Fitting an antibody to a DUF4019 domain

The site on this DUF4019 domain-containing protein from Comamonadaceae mixes greasy and charged side chains across helices, strands and loops. A binder has to cover nonpolar surface while finding partners for the polar groups it takes out of water. Every structure and binding outcome here is a computational estimate, and none has been measured.

The target sequence is: MRLFKYFIALMLLISITACNDEDNLNNMKRHVNAFHENYNSGNYEANYKWLTKYSGMTVSLDQYERDFQYIKSKLGDFKESNIQNINFDQTTKDGRKLVRISFDSKFSNGIGKEFFYFGERNEFYRYELFSDNLLR

The starting antibody Fv is: VH: EVQLQESGPSLVKPSQTLSLTCSVTGDSIKFDYWSWIRKFPGNKLEYMGYIAFLNFELYHPSLKSRISITRDTSKNQYYLQLNSVTTEDTATYYCARYWLYYWGQGTSVTVSS VL: DIVLTQSPATLSVTPGDSVSLSCRASQSINRDLHWYQQKSHESPRLLIKYASTLQSGIPSRFSGSGSGTDFTLSINSVETEDFGMYFCQQSQGTPLTFGGGTKLEIK

Modelled complex:
Amino acid sequence: MRLFKYFIALMLLISITACNDEDNLNNMKRHVNAFHENYNSGNYEANYKWLTKYSGMTVSLDQYERDFQYIKSKLGDFKESNIQNINFDQTTKDGRKLVRISFDSKFSNGIGKEFFYFGERNEFYRYELFSDNLLR
Amino acid sequence: EVQLQESGPSLVKPSQTLSLTCSVTGDSIKFDYWSWIRKFPGNKLEYMGYIAFLNFELYHPSLKSRISITRDTSKNQYYLQLNSVTTEDTATYYCARYWLYYWGQGTSVTVSS
Amino acid sequence: DIVLTQSPATLSVTPGDSVSLSCRASQSINRDLHWYQQKSHESPRLLIKYASTLQSGIPSRFSGSGSGTDFTLSINSVETEDFGMYFCQQSQGTPLTFGGGTKLEIK
Repeated sequence: MRLFKYFIALMLLISITACNDEDNLNNMKRHVNAFHENYNSGNYEANYKWLTKYSGMTVSLDQYERDFQYIKSKLGDFKESNIQNINFDQTTKDGRKLVRISFDSKFSNGIGKEFFYFGERNEFYRYELFSDNLLR
Repeated sequence: EVQLQESGPSLVKPSQTLSLTCSVTGDSIKFDYWSWIRKFPGNKLEYMGYIAFLNFELYHPSLKSRISITRDTSKNQYYLQLNSVTTEDTATYYCARYWLYYWGQGTSVTVSS
Repeated sequence: DIVLTQSPATLSVTPGDSVSLSCRASQSINRDLHWYQQKSHESPRLLIKYASTLQSGIPSRFSGSGSGTDFTLSINSVETEDFGMYFCQQSQGTPLTFGGGTKLEIK
């Protein structure tokens, strides 16, 4: 009886911990999906406004939109992606921890490697994109 | 054809700032990723950092306190500044584009009294 | 930082030999491993991208293999113009890092 209660409590504790980690990753994936929806609809302003204040973005909204219009002109619409790696060893210059999720991604006119950086509380920090389609 | 060419001083005194220019022809630097790499005596390569569209910057952690990479899209040039140099910064410096597909010829820099 | 360890440091061969150069990563980098050749007094040039994709203009005697942590560059029937330094480089993690290099030299 008492040993069974301890086993059940341990199993519950393990389950709670696993759910919390899974919830954080799911939140980050949800933000990535929303980023891609905004990209496809041309709502680059929404993605710009999601950037955390500590990201250090110095580009104006107007320039951000022109840069993404250029990306869209070369790659077209986002179609699908697959997670290739989740890296937890990233930090900002001032030591804040970051999670980086890397993707192999397909767009209507080509492929790219995408990187999304999030703070520990799912703050959107950075997006990077590498694609041969951006070479001209 | 895309071409990259490094220019700048070949000799810099310790504690000074090393300033290099990469001149790019054949395509615009307005987009993509534009890198600086250096090769030390003994053939060790170090990726120093990049400047990219959206003005994203990435720097090697060991250089973060003294490196700056900037660009002037109207001149189609990008630049390296490395502050407070020591003899350990003696190397051949390369500029390079996107996943290191296109490399400049390299410029040799000696840090010496 | 992701450390790339290349072995051997030096490889002495006779033209016509076939050789393999090793690059080992300190953690999985999937296929995000690239190979460069640097001959004396030249800039590096890309040989292989993404572990196994041969860059345009590179002779077919060069090939690459591997994924995860263990990668190999193979040269089938080494020619005299192949002597020089070979570097691996990873693009999975930041900072981007290079291996220490393998010198391919004539025996």

Numbering runs sequentially along each chain, not by an antibody convention. Antibody residues are marked heavy or light. At the start, heavy CDR-H1 and CDR-H2 meet the target helix bearing Asp67 and the strand from Arg126 to Phe130, while CDR-H3 lies by target Phe130 and Asp132. The starting design is the first running best.

The first mutant, heavy p.Asp27Gln, leaves the modelled interface about level. In CDR-H1, the aspartate rests against target Arg136, whereas glutamine finds no lasting partner. Light Gln92 gains a hydrogen bond to target Lys113, but the running best stands.

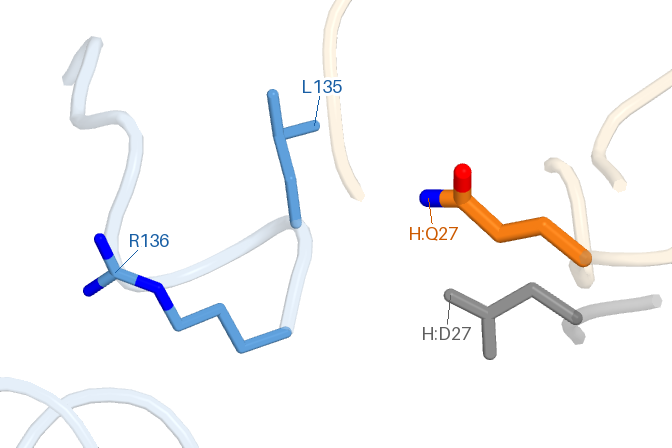
Heavy p.Asp27Gln near target Leu135 and Arg136, with the old side chain gray, the new one orange and target residues blue. In every panel, a dashed line is a polar contact in that particular model; the description keeps to bonds found in a majority of the models.

With heavy p.Phe56Glu in CDR-H2, the prediction is essentially unchanged. The ring's packing against target Met57, Arg126 and Tyr127 gives way to a backbone hydrogen bond with Arg126. An aromatic side chain seems dispensable here.

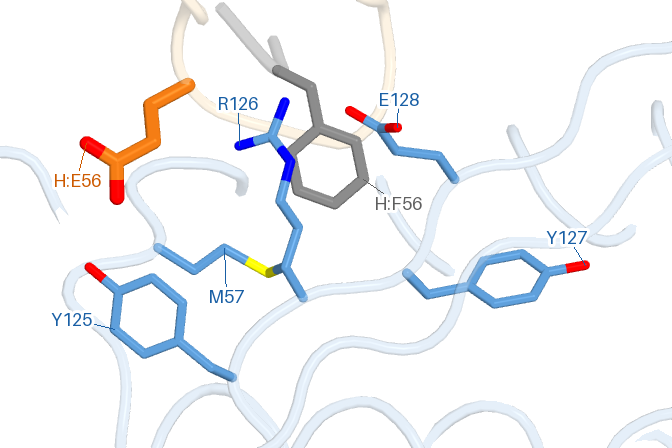
Heavy p.Phe56Glu with target Met57, Arg126 and Tyr127.

Next door, heavy p.Asn55Thr comes out even with the running best. Asparagine leans on target Val59 and threonine on Arg126, while heavy Leu54 shifts from target Tyr64 to Tyr127. The loop appears to trade comparable contacts.

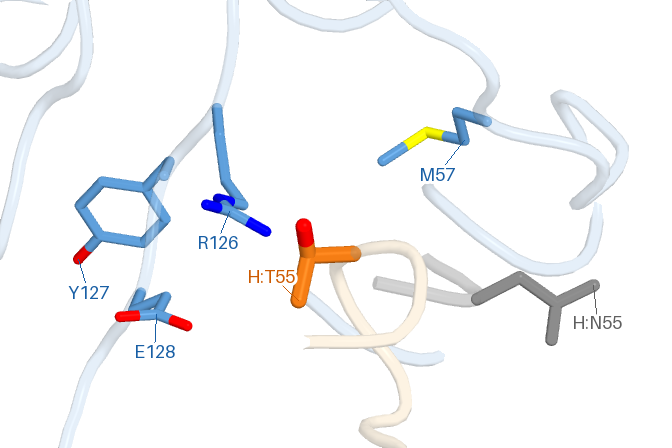
Heavy p.Asn55Thr near target Arg126 and Tyr127, with the old binder laid onto the new pose.

Light p.Gln92Asp, in CDR-L3, makes no appreciable difference to the prediction. Glutamine only grazes the target, while aspartate forms a salt bridge and a backbone hydrogen bond with target Arg100. An exposed ion pair may barely repay the cost of shedding water.

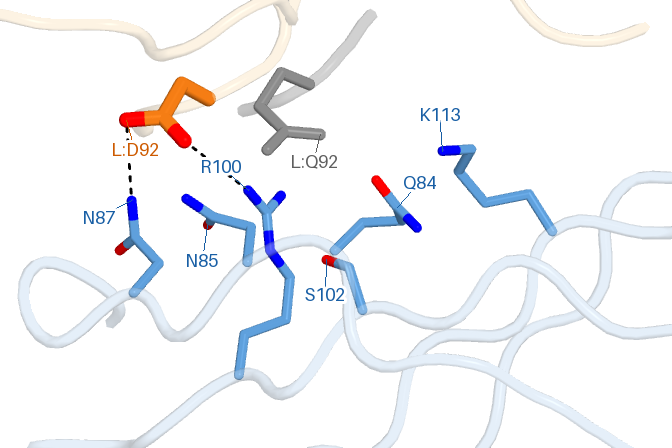
Light p.Gln92Asp near target Gln84, Arg100 and Lys113.

Combining heavy p.Asp32Glu and p.Tyr98Val keeps the modelled interface steady. Either acid at heavy position 32 only brushes the target. In CDR-H3, valine retains packing on target Phe130 but gives up tyrosine's hydrogen bonds to the backbone of Ser131 and Asp132. Those bonds look expendable, though new packing by heavy Tyr33 and Leu54 may compensate.

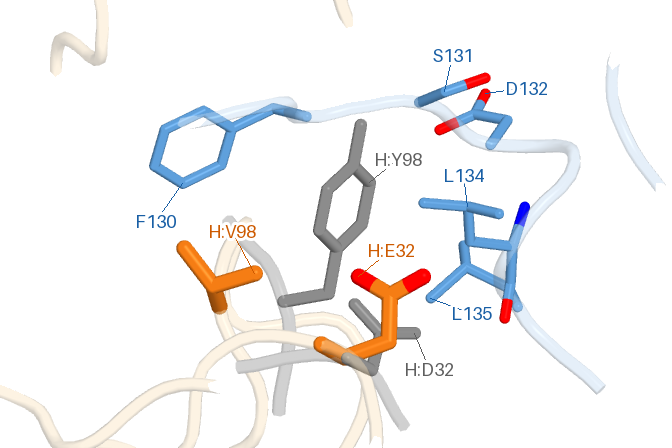
Heavy p.Tyr98Val and p.Asp32Glu with target Phe130, Asp132 and Leu135.

The mutant carrying heavy p.Leu54Asn and light p.Asn30Pro also ties in the prediction. Leucine packs against target Tyr64, Asp67 and Phe68, whereas asparagine touches Met57. A new hydrogen bond from heavy Asn55 to target Thr58 may offset the loss. Light position 30 remains peripheral.

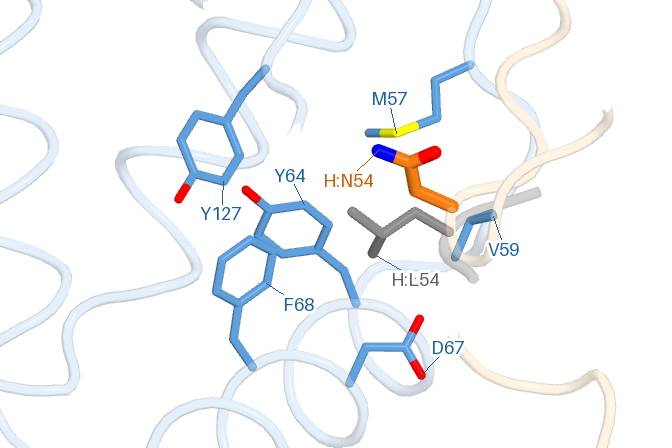
Heavy p.Leu54Asn among target Met57, Tyr64, Asp67 and Phe68.

Heavy p.Phe31Tyr with light p.Ser91Leu comes out neither ahead nor behind in the prediction. Both rings lie against target Asp67 and Tyr70, so the added hydroxyl seems tolerated, and neither residue at light position 91 engages the target. The running best is still the starting design.

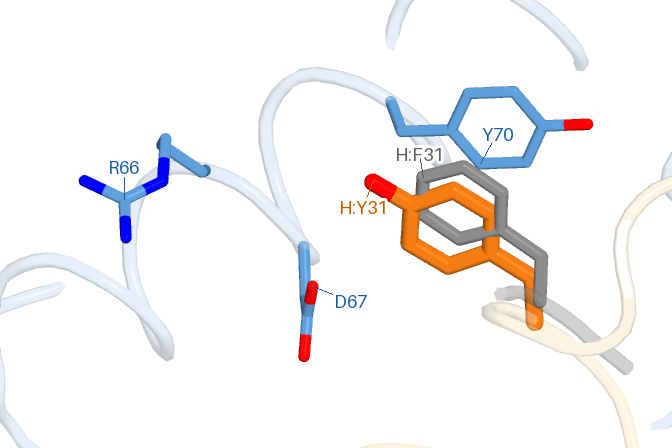
Heavy p.Phe31Tyr beside target Asp67 and Tyr70.

With heavy p.Tyr98Arg, the modelled interface improves. Arginine keeps the packing on target Phe130 and drops tyrosine's other contacts. Heavy Phe31 gains target Ile71, and heavy Tyr33 moves its hydrogen bond from the target Leu129 backbone to Glu128. A positive charge plausibly suits nearby target Asp132, although that salt bridge appears only in later models. This mutant becomes the running best.

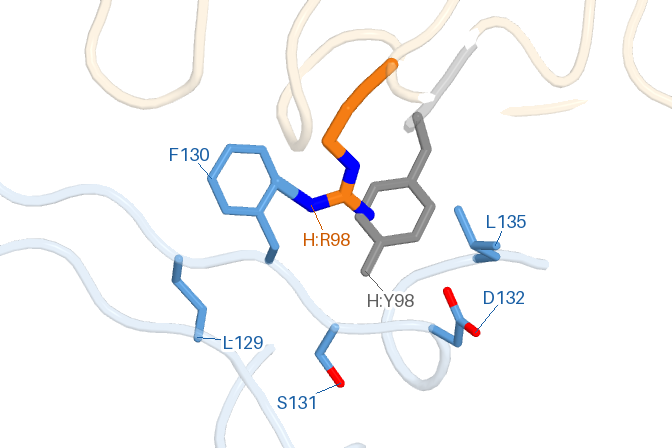
Heavy p.Tyr98Arg with target Phe130, Asp132 and Leu135.

Added to it, heavy p.Phe56Asn comes out ahead in the prediction. Phenylalanine here lies against target Ser55, Met57 and Arg126. Asparagine keeps Arg126 and hydrogen bonds to the backbone of Tyr127. A short amide can satisfy a strand's exposed backbone, a contact that neither phenylalanine nor the earlier glutamate makes, and this may explain the gain. The substitution is carried forward.

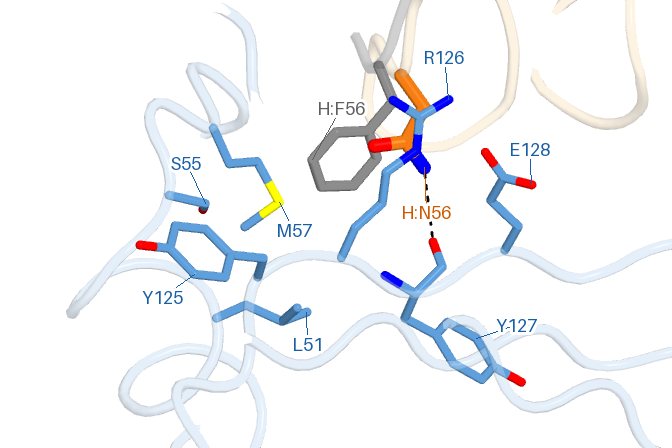
Heavy p.Phe56Asn beside target Met57, Arg126 and Tyr127.

Heavy p.Asp27Gly leaves the prediction where it is. The aspartate now forms a salt bridge with target Arg136, and glycine loses all steady contact. Together with the glutamine mutant, this suggests that the pairing contributes little.

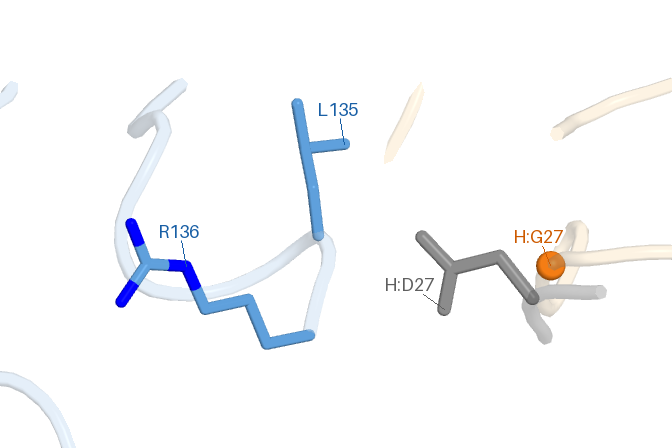
Heavy p.Asp27Gly near target Leu135 and Arg136.

When heavy p.Asn56Ser is paired with p.Arg98Asp, the modelled interface deteriorates sharply. Serine loses the hydrogen bond to target Tyr127, and aspartate gives up Phe130 and the salt bridge arginine now makes with Asp132. The pose shifts, and heavy Lys30 parts from target Asp67. Repulsion between the acids is a plausible cause, but the substitutions cannot be judged separately. Neither is kept.

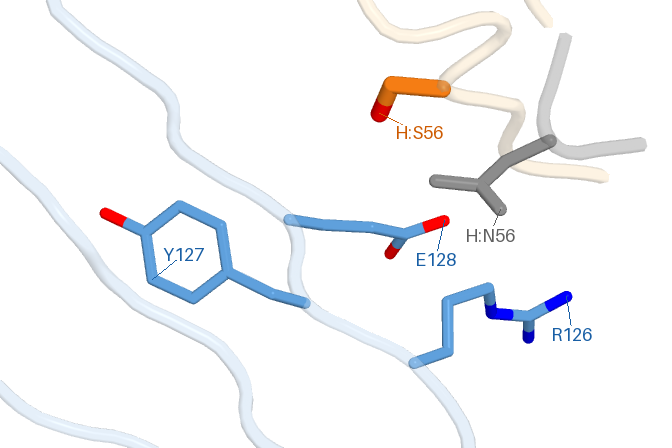
Heavy p.Asn56Ser with target Arg126, Tyr127 and Glu128.

The modelled interface holds steady with heavy p.Leu58Asp. Both side chains in this CDR-H2 position merely skim target Arg126, so the added negative charge finds no firm partner. Leucine stays.

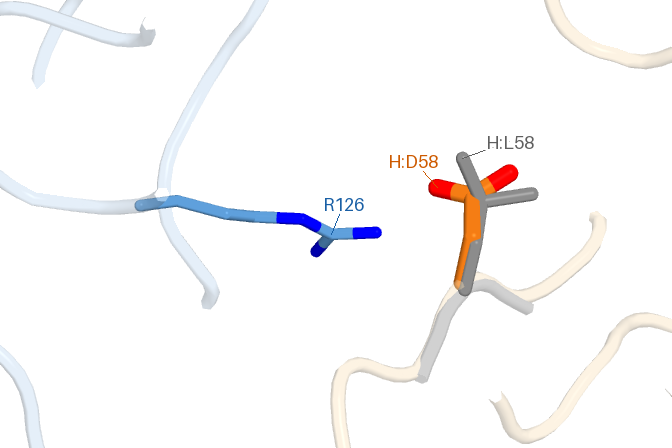
Heavy p.Leu58Asp near target Arg126.

Heavy p.Lys30Tyr comes out far behind in the prediction. Lysine forms a salt bridge from CDR-H1 to target Asp67. Tyrosine hydrogen bonds to that acid and packs on Gln63, but cannot balance the charge. Heavy Tyr33 also loses its hydrogen bond to target Glu128. This lone substitution suggests that lysine's charge or flexibility helps seat the loop, and it is discarded.

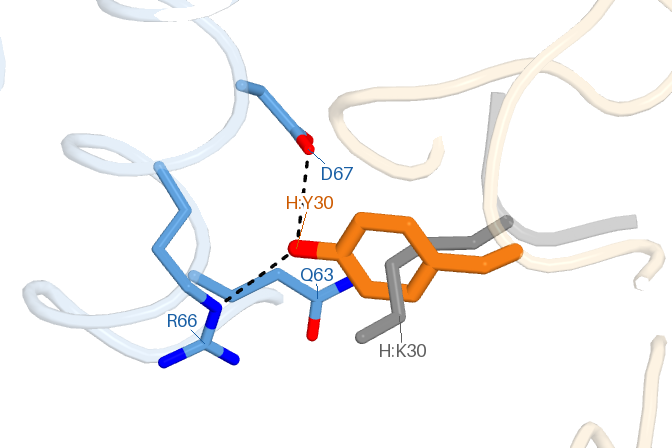
Heavy p.Lys30Tyr near target Gln63 and Asp67, with the old binder laid onto the new pose.

Heavy p.Ser28Lys together with p.Asn56Pro makes the modelled interface deteriorate markedly. Serine barely reaches target Arg136, and lysine has no steady contact. Proline makes a backbone hydrogen bond to target Arg126 but lacks the amide side chain that reaches Tyr127. Its rigidity, or lysine's charge near Arg136, could be responsible. The running best is unchanged.

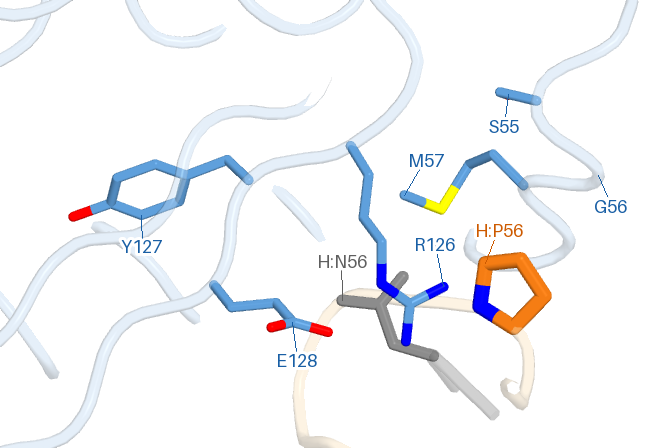
Heavy p.Asn56Pro with target Arg126, Tyr127 and Glu128.

The mutant with heavy p.Glu57Thr and light p.Gly93Glu comes out ahead in the prediction. Threonine preserves the CDR-H2 backbone hydrogen bond to target Arg126, and light position 93 has no steady contact before or after. Heavy Asp32 gains packing on target Leu135, but the contacts offer little explanation. Both substitutions enter the running best, with neither individually credited.

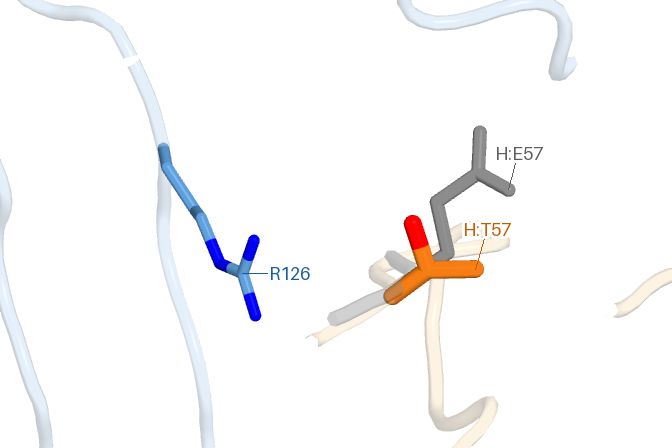
Heavy p.Glu57Thr beside target Arg126.

Heavy p.Leu54Phe with p.Tyr101Asp falls far behind in the prediction. Phenylalanine adds target Asp67 and Phe68 to leucine's Met57 and Tyr64, yet heavy Phe31 loses target Leu134 and heavy Asp27 loses Arg136. Heavy position 101 has no steady target contact in either form. The larger ring may displace the binder, or the acid may unsettle CDR-H3. Both are dropped.

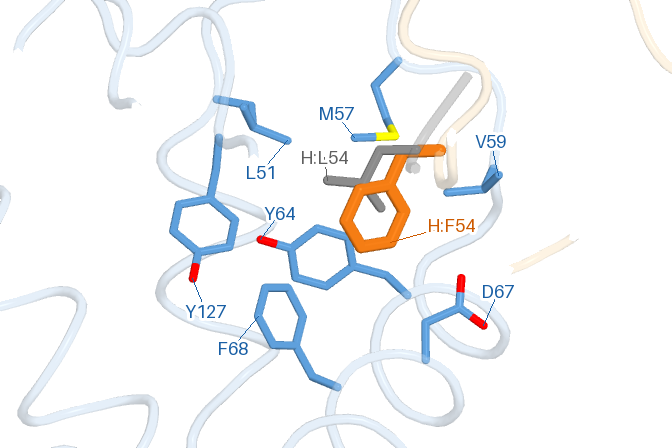
Heavy p.Leu54Phe among target Met57, Tyr64, Asp67 and Phe68.

With heavy p.Gly26Asn and p.Trp99Glu, the modelled interface deteriorates greatly. Heavy position 26 stays on the fringe near target Arg136. In CDR-H3, tryptophan packs against target Phe130, whereas glutamate finds no partner, and heavy Tyr50 loses its hydrogen bond to target Arg126. Losing the aromatic packing is the likelier cause, though it is not tested alone.

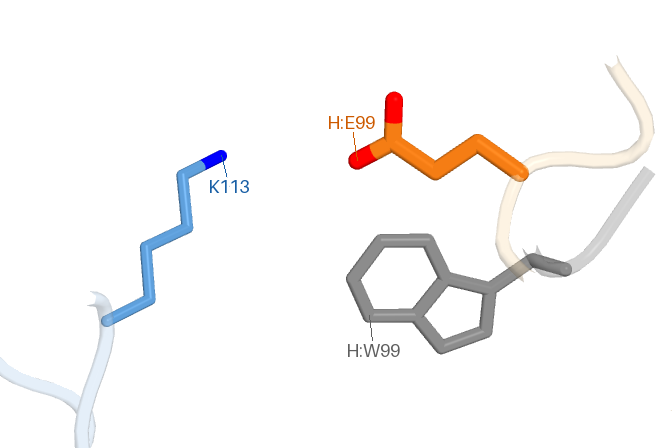
Heavy p.Trp99Glu near target Lys113, with the old binder laid onto the new pose.

The overall best carries heavy p.Phe56Asn, p.Glu57Thr and p.Tyr98Arg with light p.Gly93Glu. It comes out far ahead of the start in the prediction, with a confidently modelled interface.

Its sequence is: VH: EVQLQESGPSLVKPSQTLSLTCSVTGDSIKFDYWSWIRKFPGNKLEYMGYIAFLNNTLYHPSLKSRISITRDTSKNQYYLQLNSVTTEDTATYYCARRWLYYWGQGTSVTVSS VL: DIVLTQSPATLSVTPGDSVSLSCRASQSINRDLHWYQQKSHESPRLLIKYASTLQSGIPSRFSGSGSGTDFTLSINSVETEDFGMYFCQQSQETPLTFGGGTKLEIK

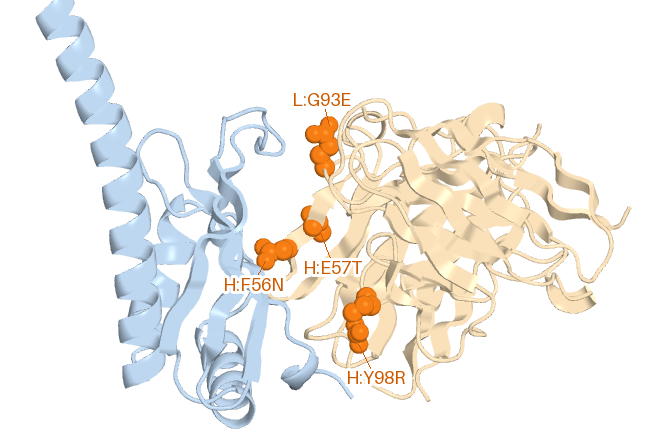
The final complex, with the target pale blue, the binder pale orange and side chains that differ from the start as orange spheres.

For this target, the predictions favor an interface carried by the heavy chain, with positive charges facing the target's acids: heavy Lys30 at Asp67 and heavy Arg98 at Asp132. Along the target strand, they favor a short amide at heavy position 56 for the Tyr127 backbone, alongside hydrogen bonds from heavy Tyr33 and Tyr50 to Glu128 and from the heavy Thr57 backbone to Arg126. Nonpolar cover comes from heavy Trp99 on target Phe130, heavy Phe31 and Phe53 around target Ile71, and heavy Leu54 by target Met57 and Tyr64. Heavy positions 27 and 58 and light position 92 appear permissive.

The clearest thing to avoid is tyrosine in place of heavy Lys30. On the weaker evidence of paired substitutions, the predictions also disfavor acids at heavy positions 98, 99 and 101, serine or proline at heavy 56, and a bulky ring at heavy 54.